Q: The target is COX assembly mitochondrial protein, from Paramecium.

Its sequence is: MQRKQQYENDFKNFKEDSSISIDQMLKQQELAEKQKEICLRNSKTFELFATCMERHEGKIDNFAKYLSIKMLFIEKQALECYKGNTNDREYERCHQRIESQLHDVYNEYYQGLLNL

The starting minibinder is: MSKKVKKMLREFIKLVEEWSDLIEGKSPVWPDSPPKDRNIKIFIYFAEREKQLLILAIKKEAFS

A model of the two together, with the target as the first chain:
């Protein structure tokens, strides 16, 4: 397998591995249910309830856009790191650095969602 | 499926049932007044989002 092919496969797998944990998914389900309860209590009409829920989703969409921008930056840094190396040691250093960055960005994103 | 993923599945089914009741005007919070097309689209969006989380959880458990 060519080193470029290896990088593309590894980066894809790292994105999946560094994504949300099942515990965080459970917490997101709980937060969505709590937001529904809040909107039900605070809304006198169906239209106000829908607007309340839609506003919450807008906050989540903003966090998703922030994550997307950071992922593009990390991908650019990864390409620059791998472009300059020709041996397994330098490949592994790039790999470890990018893995750490992915972990940090996903953790920041999902922790941010817990605090909406 | 693990205990945690089964819990996620149960919560997703509950979500779909509660949204269905709201869309049909069966909710005790508001009188029988069907929601407009915009409101229906919002509810479908929430159901699809929760489904995507469940699918991701199943994939992570199967892949780990």
């Amino acid at each position: 397998m060519q080193r470029k092919q290896q990088y593309e496969n590894d980066f894809k797998n790292f994105k999946e591995d560094s994504s949300i944990s099942i515990d965080q998914m459970l917490k997101q389900q709980e937060l969505a249910e709590k937001q529904k309860e809040i909107c039900l209590r605070n809304s006198k009409t169906f239209e106000l309830f829908a607007t309340c829920m839609e506003r919450h989703e807008g906050k989540i969409d903003n966090f998703a856009k922030y994550l997307s921008i950071k992922m593009l930056f990390i991908e650019k840094q990864a390409l620059e790191c791998y472009k300059g190396n020709t041996n397994d040691r330098e490949y592994e250093r790039c790999h470890q650095r990018i893995e750490s960055q992915l972990h940090d960005v996903y953790n920041e994103y999902y922790q941010g969602l817990l605090n909406l | 499926m693990s205990k945690k993923v089964k819990k996620m599945l149960r919560e997703f089914i509950k979500l779909v049932e509660e949204w269905s009741d709201l869309i049909e005007g069966k909710s005790p919070v508001w009188p029988d007044s069907p929601p407009k097309d915009r409101n229906i689209k919002i509810f479908i969006y929430f159901a699809e989002r929760e489904k995507q989380l469940l699918i991701l959880a199943i994939k992570k458990e199967a892949f780990s």

A: All the structures and effects discussed here come from computational prediction, not from measurement.

Q: Does the binder change Lys4Arg confer improved recognition of the target?

A: No, predicted recognition worsens. Lys4, in the binder's first helix, lies against the target's Ile22 and Leu26 and forms a salt bridge with its Asp23. Arginine keeps the positive charge, but the variant has no reliable modelled position on the target, so its contacts are unknown. Charge alone seems insufficient here, and the slimmer lysine may fit better.

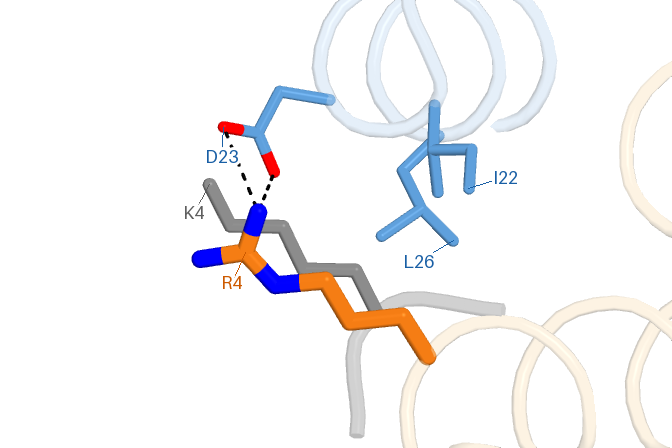
Lys4Arg beside target Ile22, Asp23 and Leu26, with the old side chain gray, the new one orange and the target's residues blue. These views use one predicted model apiece and draw its polar contacts as dashes; the text follows the consensus of the predictions, so the two can differ.

Q: Is the Trp30Phe variant a weaker or stronger partner for the target?

A: Apparently neither, by the prediction, so Trp30 stays. From the binder's loop, it rests against target Leu40, Thr45, Phe46 and Phe49 and hydrogen-bonds to the backbone of target Lys44. Phenylalanine cannot make that bond but touches all the same residues. This suggests that covering the largely nonpolar patch matters more than the hydrogen bond.

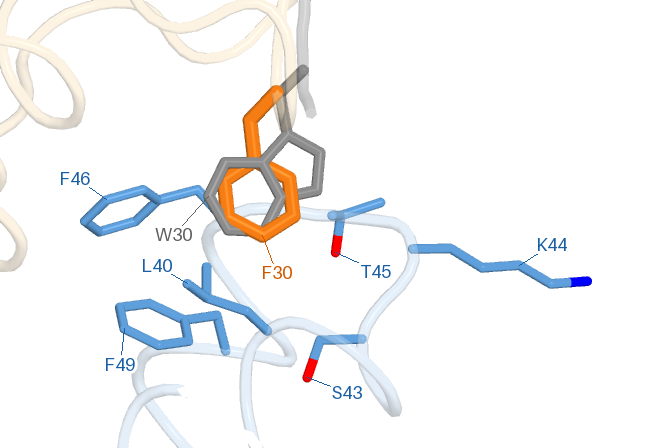
Trp30Phe with target Leu40, Ser43, Lys44, Thr45, Phe46 and Phe49.

Q: If we swap in Lys14Gln, does the binder hold onto the target any differently?

A: Yes, it is predicted to lose hold. Lys14, in the binder's first helix, only grazes target Glu33, and the glutamine variant cannot be placed with confidence. So faint a contact explains little. One possibility is that lysine's positive charge eases the repulsion between target Glu33 and the binder's nearby Glu11, which a neutral glutamine would not do.

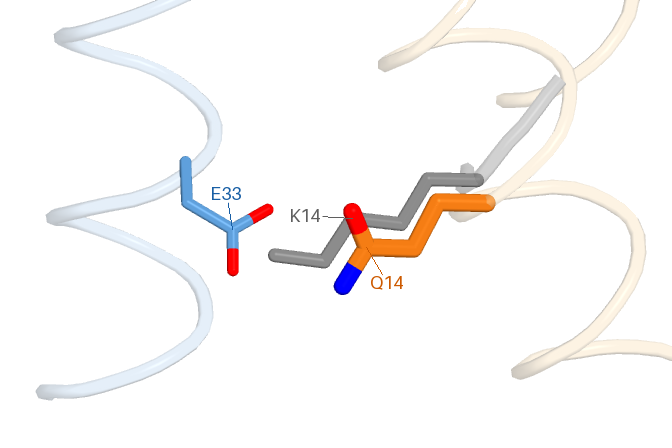
Lys14Gln near target Glu33.

Q: Does Phe46Asp in the binder improve recognition?

A: No, recognition is computed to worsen. The binder's Phe46, in its second helix, presses against target Met53 and Glu57. With aspartate there, no dependable arrangement of the complex emerges. The change removes a broad nonpolar surface and brings a negative charge toward a glutamate, and either could be responsible.

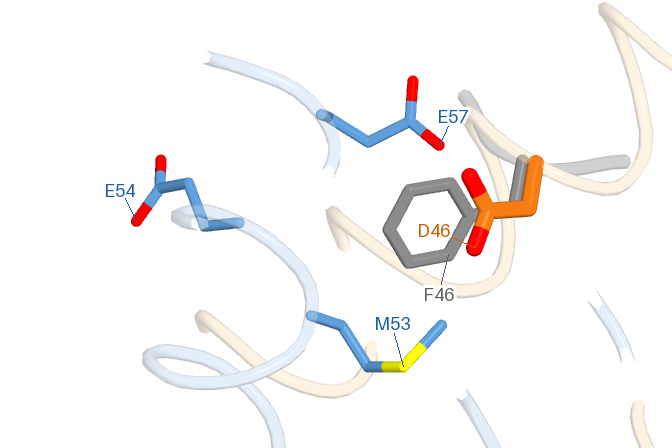
Phe46Asp laid onto the earlier design's pose, with target Met53, Glu54 and Glu57.

Q: Does Tyr45Lys make a weaker or stronger partner?

A: Stronger, the prediction indicates, and this variant becomes the working design. Tyr45, in the binder's second helix, leans on target Glu57, whereas the lysine forms a salt bridge with target Asp61. A flexible, positive side chain plausibly suits this acidic stretch of the target. The gain comes even though binder Glu50 loses its hydrogen bond to target Gln29.

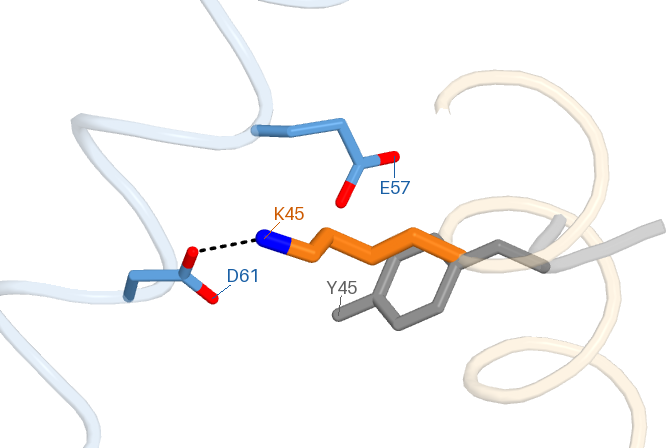
Tyr45Lys with target Glu57 and Asp61.

Q: If we add Phe63Lys to that working design, does it hold on any differently?

A: Yes, it is expected to hold on better, and the change is carried forward. Phe63, near the end of the binder's second helix, has no consistent contact with the target. Lysine lies alongside target Asp17 and forms a salt bridge with it, so the benefit probably comes from trading an idle ring for a complementary charge. Binder Lys60 meanwhile slips away from target Met25.

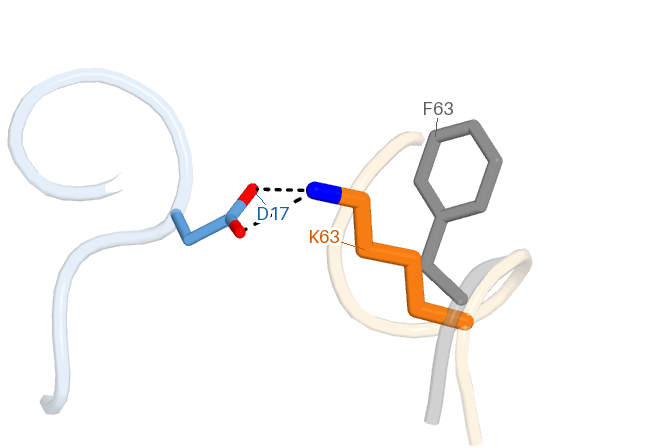
Phe63Lys near target Asp17, with the old binder laid onto the new pose.

Q: Does Phe46Lys in the binder confer improved recognition?

A: No, predicted recognition becomes far worse. In the working design, this ring sits against target Ala32, Met53 and Glu57, and the lysine variant finds no trustworthy placement. Lysine could in principle pair with Glu57, yet both a negative and a positive replacement do harm here. The likeliest reading is that the position needs bulky, nonpolar packing.

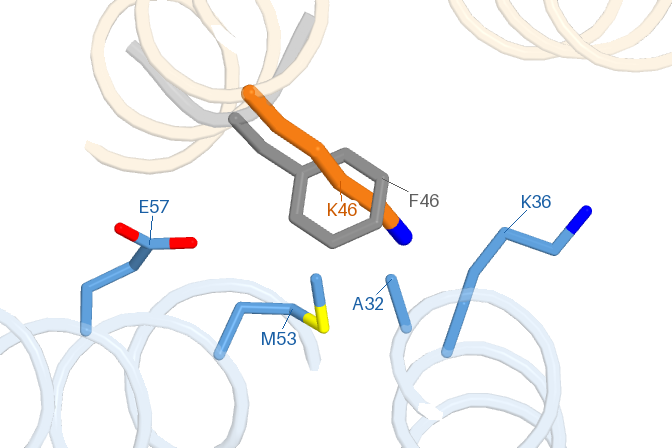
Phe46Lys laid onto the earlier design's pose, with target Ala32, Lys36, Met53 and Glu57.

Q: Is the Asn39Gly variant a weaker or stronger partner?

A: Neither, as modelled, and the working design keeps Asn39. This residue in the second helix contacts target Phe46 and Ala50, while glycine only brushes those residues and Glu47. Elsewhere, binder Lys36 gains a backbone hydrogen bond with target Glu47, and binder Phe43 meets target Phe49. These adjustments may make up for the missing side chain.

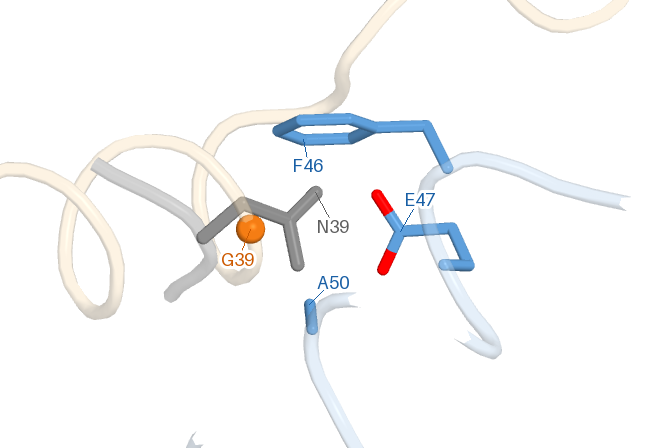
Asn39Gly with target Phe46, Glu47 and Ala50.

Q: With Ile42Asn swapped in, is the binder's hold any different?

A: Yes, its predicted hold is much poorer. Ile42, in the binder's second helix, nestles against target Ala50, Met53 and Glu54. The asparagine variant's position on the target is too uncertain to describe. A polar amide is costly to bury without hydrogen-bond partners, so it probably spoils the nonpolar patch that Ile42 forms with the binder's Phe46, one helical turn away.

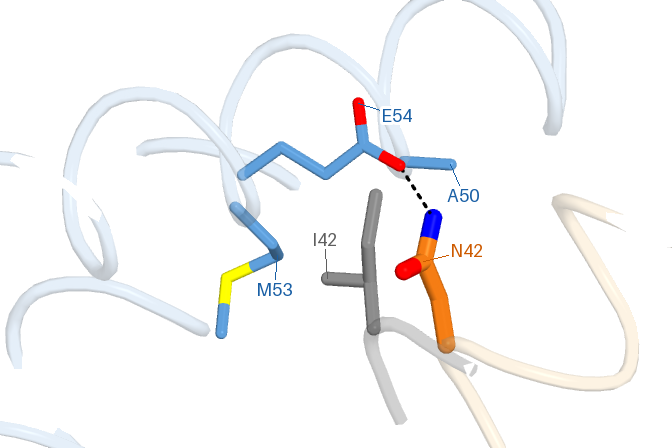
Ile42Asn with target Ala50, Met53 and Glu54.

Q: Does Ser33Met improve recognition of the target?

A: No; computed recognition is essentially unaffected, and serine stays. Ser33, in the binder's loop, skims target Thr45, Phe46 and Glu47, and methionine skims only Phe46. Binder Asp32 picks up contacts with target Thr45 and Phe46, but binder Trp30 loses its hydrogen bond and binder Ile42 leaves target Glu54. The larger side chain apparently finds no pocket to fill.

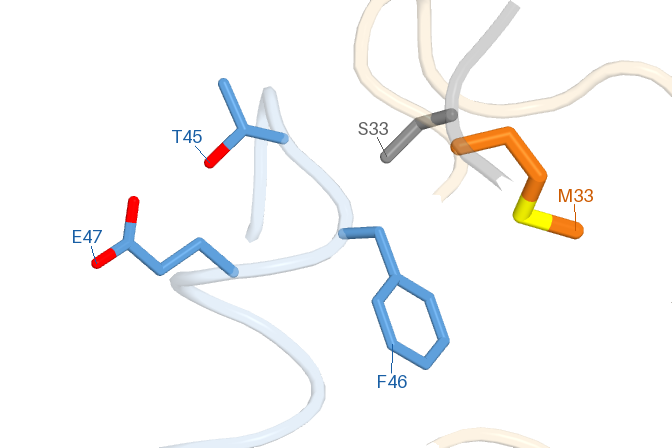
Ser33Met with target Thr45, Phe46 and Glu47.

Q: Is Phe12Leu a weaker or stronger partner for the target?

A: Much weaker, according to the prediction. Either residue, at this position in the binder's first helix, makes only glancing contact with target Gln29. Other contacts shift both ways: binder Leu53 loses target Met25, for example, while binder Glu50 regains its hydrogen bond to target Gln29. The contacts don't explain so large a drop. The ring may support the binder's own fold, but that is conjecture.

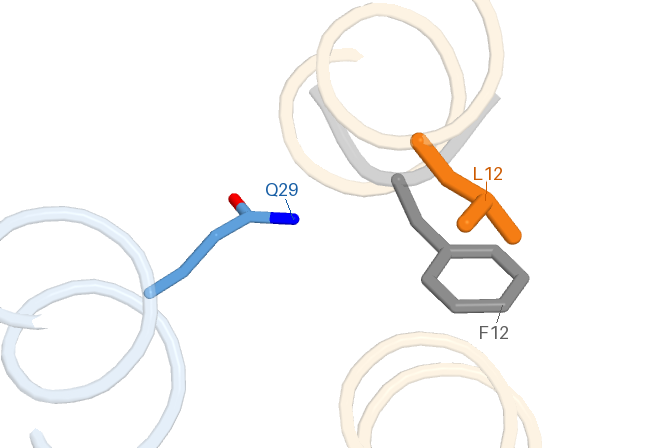
Phe12Leu near target Gln29.

Q: If we swap in Lys60Phe, does the binder hold on any differently?

A: Yes, it is predicted to lose hold badly, and the variant has no convincing placement. In the working design, Lys60 of the second helix only lightly touches target Asp17, Ser19, Ile20, Ser21, Ile22 and Met25. In the starting design, however, it hydrogen-bonds to the backbone of target Glu16, Ser19 and Ile20. Phenylalanine can offer neither those bonds nor a positive charge, which may account for the loss.

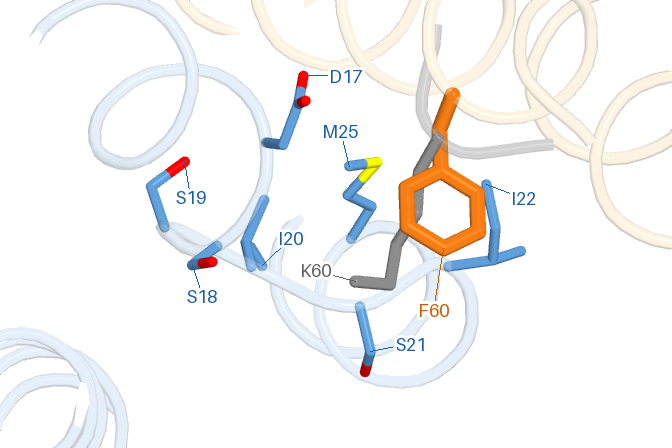
Lys60Phe with target Asp17 through Ile22, and Met25.

Q: Does Met8Leu confer improved recognition?

A: No, modelled recognition worsens. Met8, in the binder's first helix, fits against target Met25, Leu26 and Gln29, with a backbone hydrogen bond to Gln29, and leucine preserves all of this. Around it, some packing is gained, but binder Val5 loses target Ile22 and binder Lys7 loses its salt bridge to target Glu30. Branched leucine may seat the helix differently, though the direct contacts give no explanation.

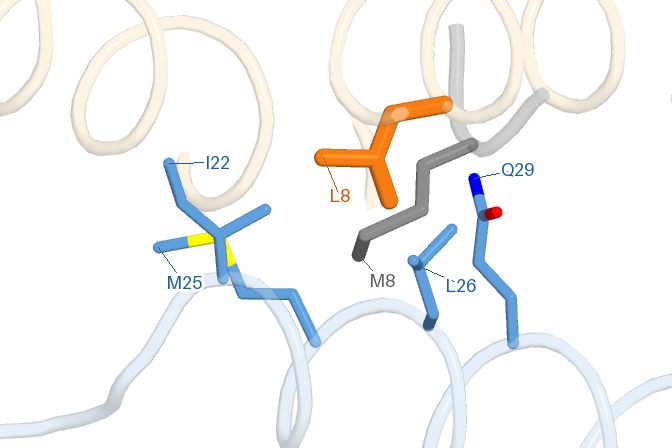
Met8Leu with target Ile22, Met25, Leu26 and Gln29.

Q: Does Asn39Val give a weaker or stronger partner?

A: Apparently neither, in the prediction, so it is not adopted. Valine keeps the asparagine's contact with target Phe46 but drops target Ala50. Binder Pro34 and Arg38 also settle against target Phe46, while binder Trp30 gives up its hydrogen bond. Together with the glycine round, this suggests that position 39 of the second helix is fairly tolerant.

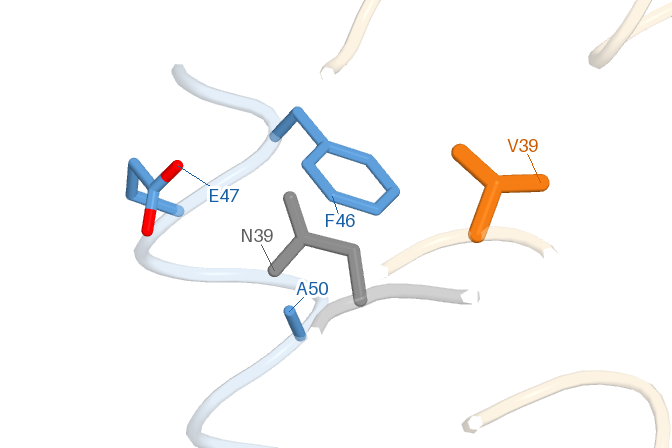
Asn39Val with target Phe46, Glu47 and Ala50.

Q: If Phe43Leu goes in, does the hold on the target change?

A: Yes, the binder is predicted to hold on better, and Leu43 joins the working design. Phe43, in the second helix, touches target Phe46 and Phe49 in the starting design but has no stable contact by this round. Leucine engages both rings, perhaps because a smaller nonpolar side chain fits more comfortably beside them. Binder Lys60 also gains a hydrogen bond to target Ser19, while binder Arg38 loses its salt bridge to target Glu47.

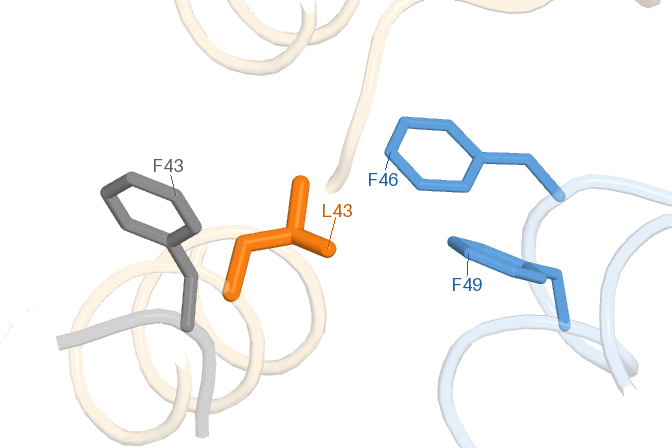
Phe43Leu with target Phe46 and Phe49.

Q: Does Trp19Phe improve recognition?

A: No; predicted recognition stays about the same, and Trp19 remains. At this position in the binder's first helix, either ring lies against target Lys36 and Phe49. With phenylalanine, neighbours add contacts, including binder Leu22 with target Phe49 and binder Leu43 with target Ala50. The smaller aromatic side chain seems sufficient, much as at binder position 30.

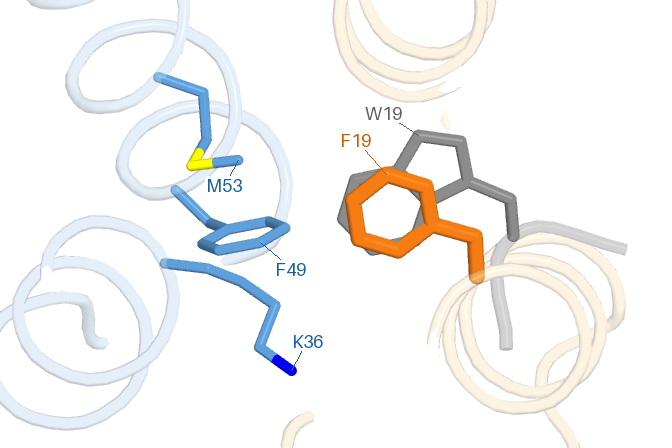
Trp19Phe with target Lys36, Phe49 and Met53.

Q: Is the Leu56Asn variant a weaker or stronger partner?

A: Stronger, it appears from the prediction, and the change is kept. Leu56, in the binder's second helix, rests on target Met25, and so does the asparagine. The only other difference is that binder Asn39 no longer meets target Phe46, so the contacts leave the gain unexplained. If the site is partly exposed to water, a polar side chain might suit it.

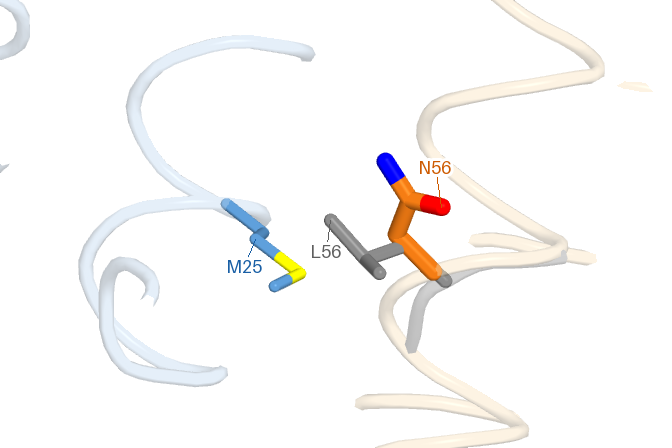
Leu56Asn beside target Met25.

Q: If we swap Asn39Gly into this working design, does it hold on any differently?

A: Not really; the computed hold is much as before, and Asn39 stays. The asparagine now contacts only target Ala50, while glycine makes a backbone hydrogen bond with target Glu47 instead. Binder Trp30 trades its hydrogen bond to target Lys44 for simple packing, and binder Trp19 reaches target Met53. Again, the side chain at position 39 seems dispensable.

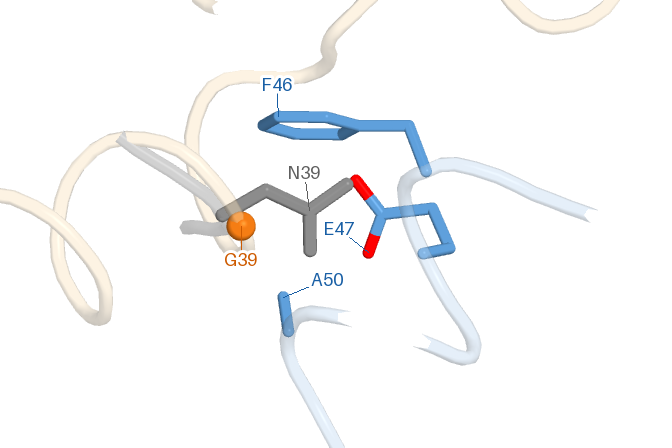
Asn39Gly beside target Phe46, Glu47 and Ala50.

Q: Which design comes out best overall?

A: The one carrying Phe43Leu/Tyr45Lys/Leu56Asn/Phe63Lys. It is predicted to be a far better partner than the start, and its interface is modelled with confidence.

Its sequence is: MSKKVKKMLREFIKLVEEWSDLIEGKSPVWPDSPPKDRNIKILIKFAEREKQLLINAIKKEAKS

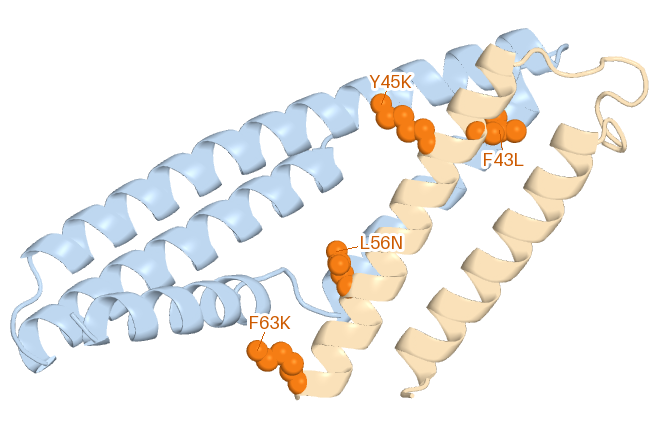
The whole final complex, with the target pale blue, the binder pale orange and the side chains that differ from the start as orange spheres.

Q: What does this target want from a binder?

A: The predictions favor nonpolar cover for the target's Phe46, Phe49, Ala50 and Met53. The binder supplies it through Ile42, Leu43 and its own Phe46, along with rings at positions 19 and 30, where either tryptophan or phenylalanine serves. Against target Met25, Leu26 and Gln29, methionine is preferred to leucine at binder position 8.

Around that packing, they favor positive side chains facing the target's acids. Binder Lys45 pairs with target Asp61, and binder Lys63 with target Asp17 or, in the final design, Glu16. Lysine is also preferred at binder position 4, by target Asp23, and at position 60, where it can hydrogen-bond to the target's backbone. The binder's Phe12, Lys14 and Asn56 are favored for less clear reasons, while positions 33 and 39 tolerate the replacements tried.

The predictions argue most strongly against a charge at binder position 46, a polar asparagine at 42, phenylalanine at 60 and leucine at 12. They also caution against assuming that a similar side chain, or a change at a position with little contact, will be harmless.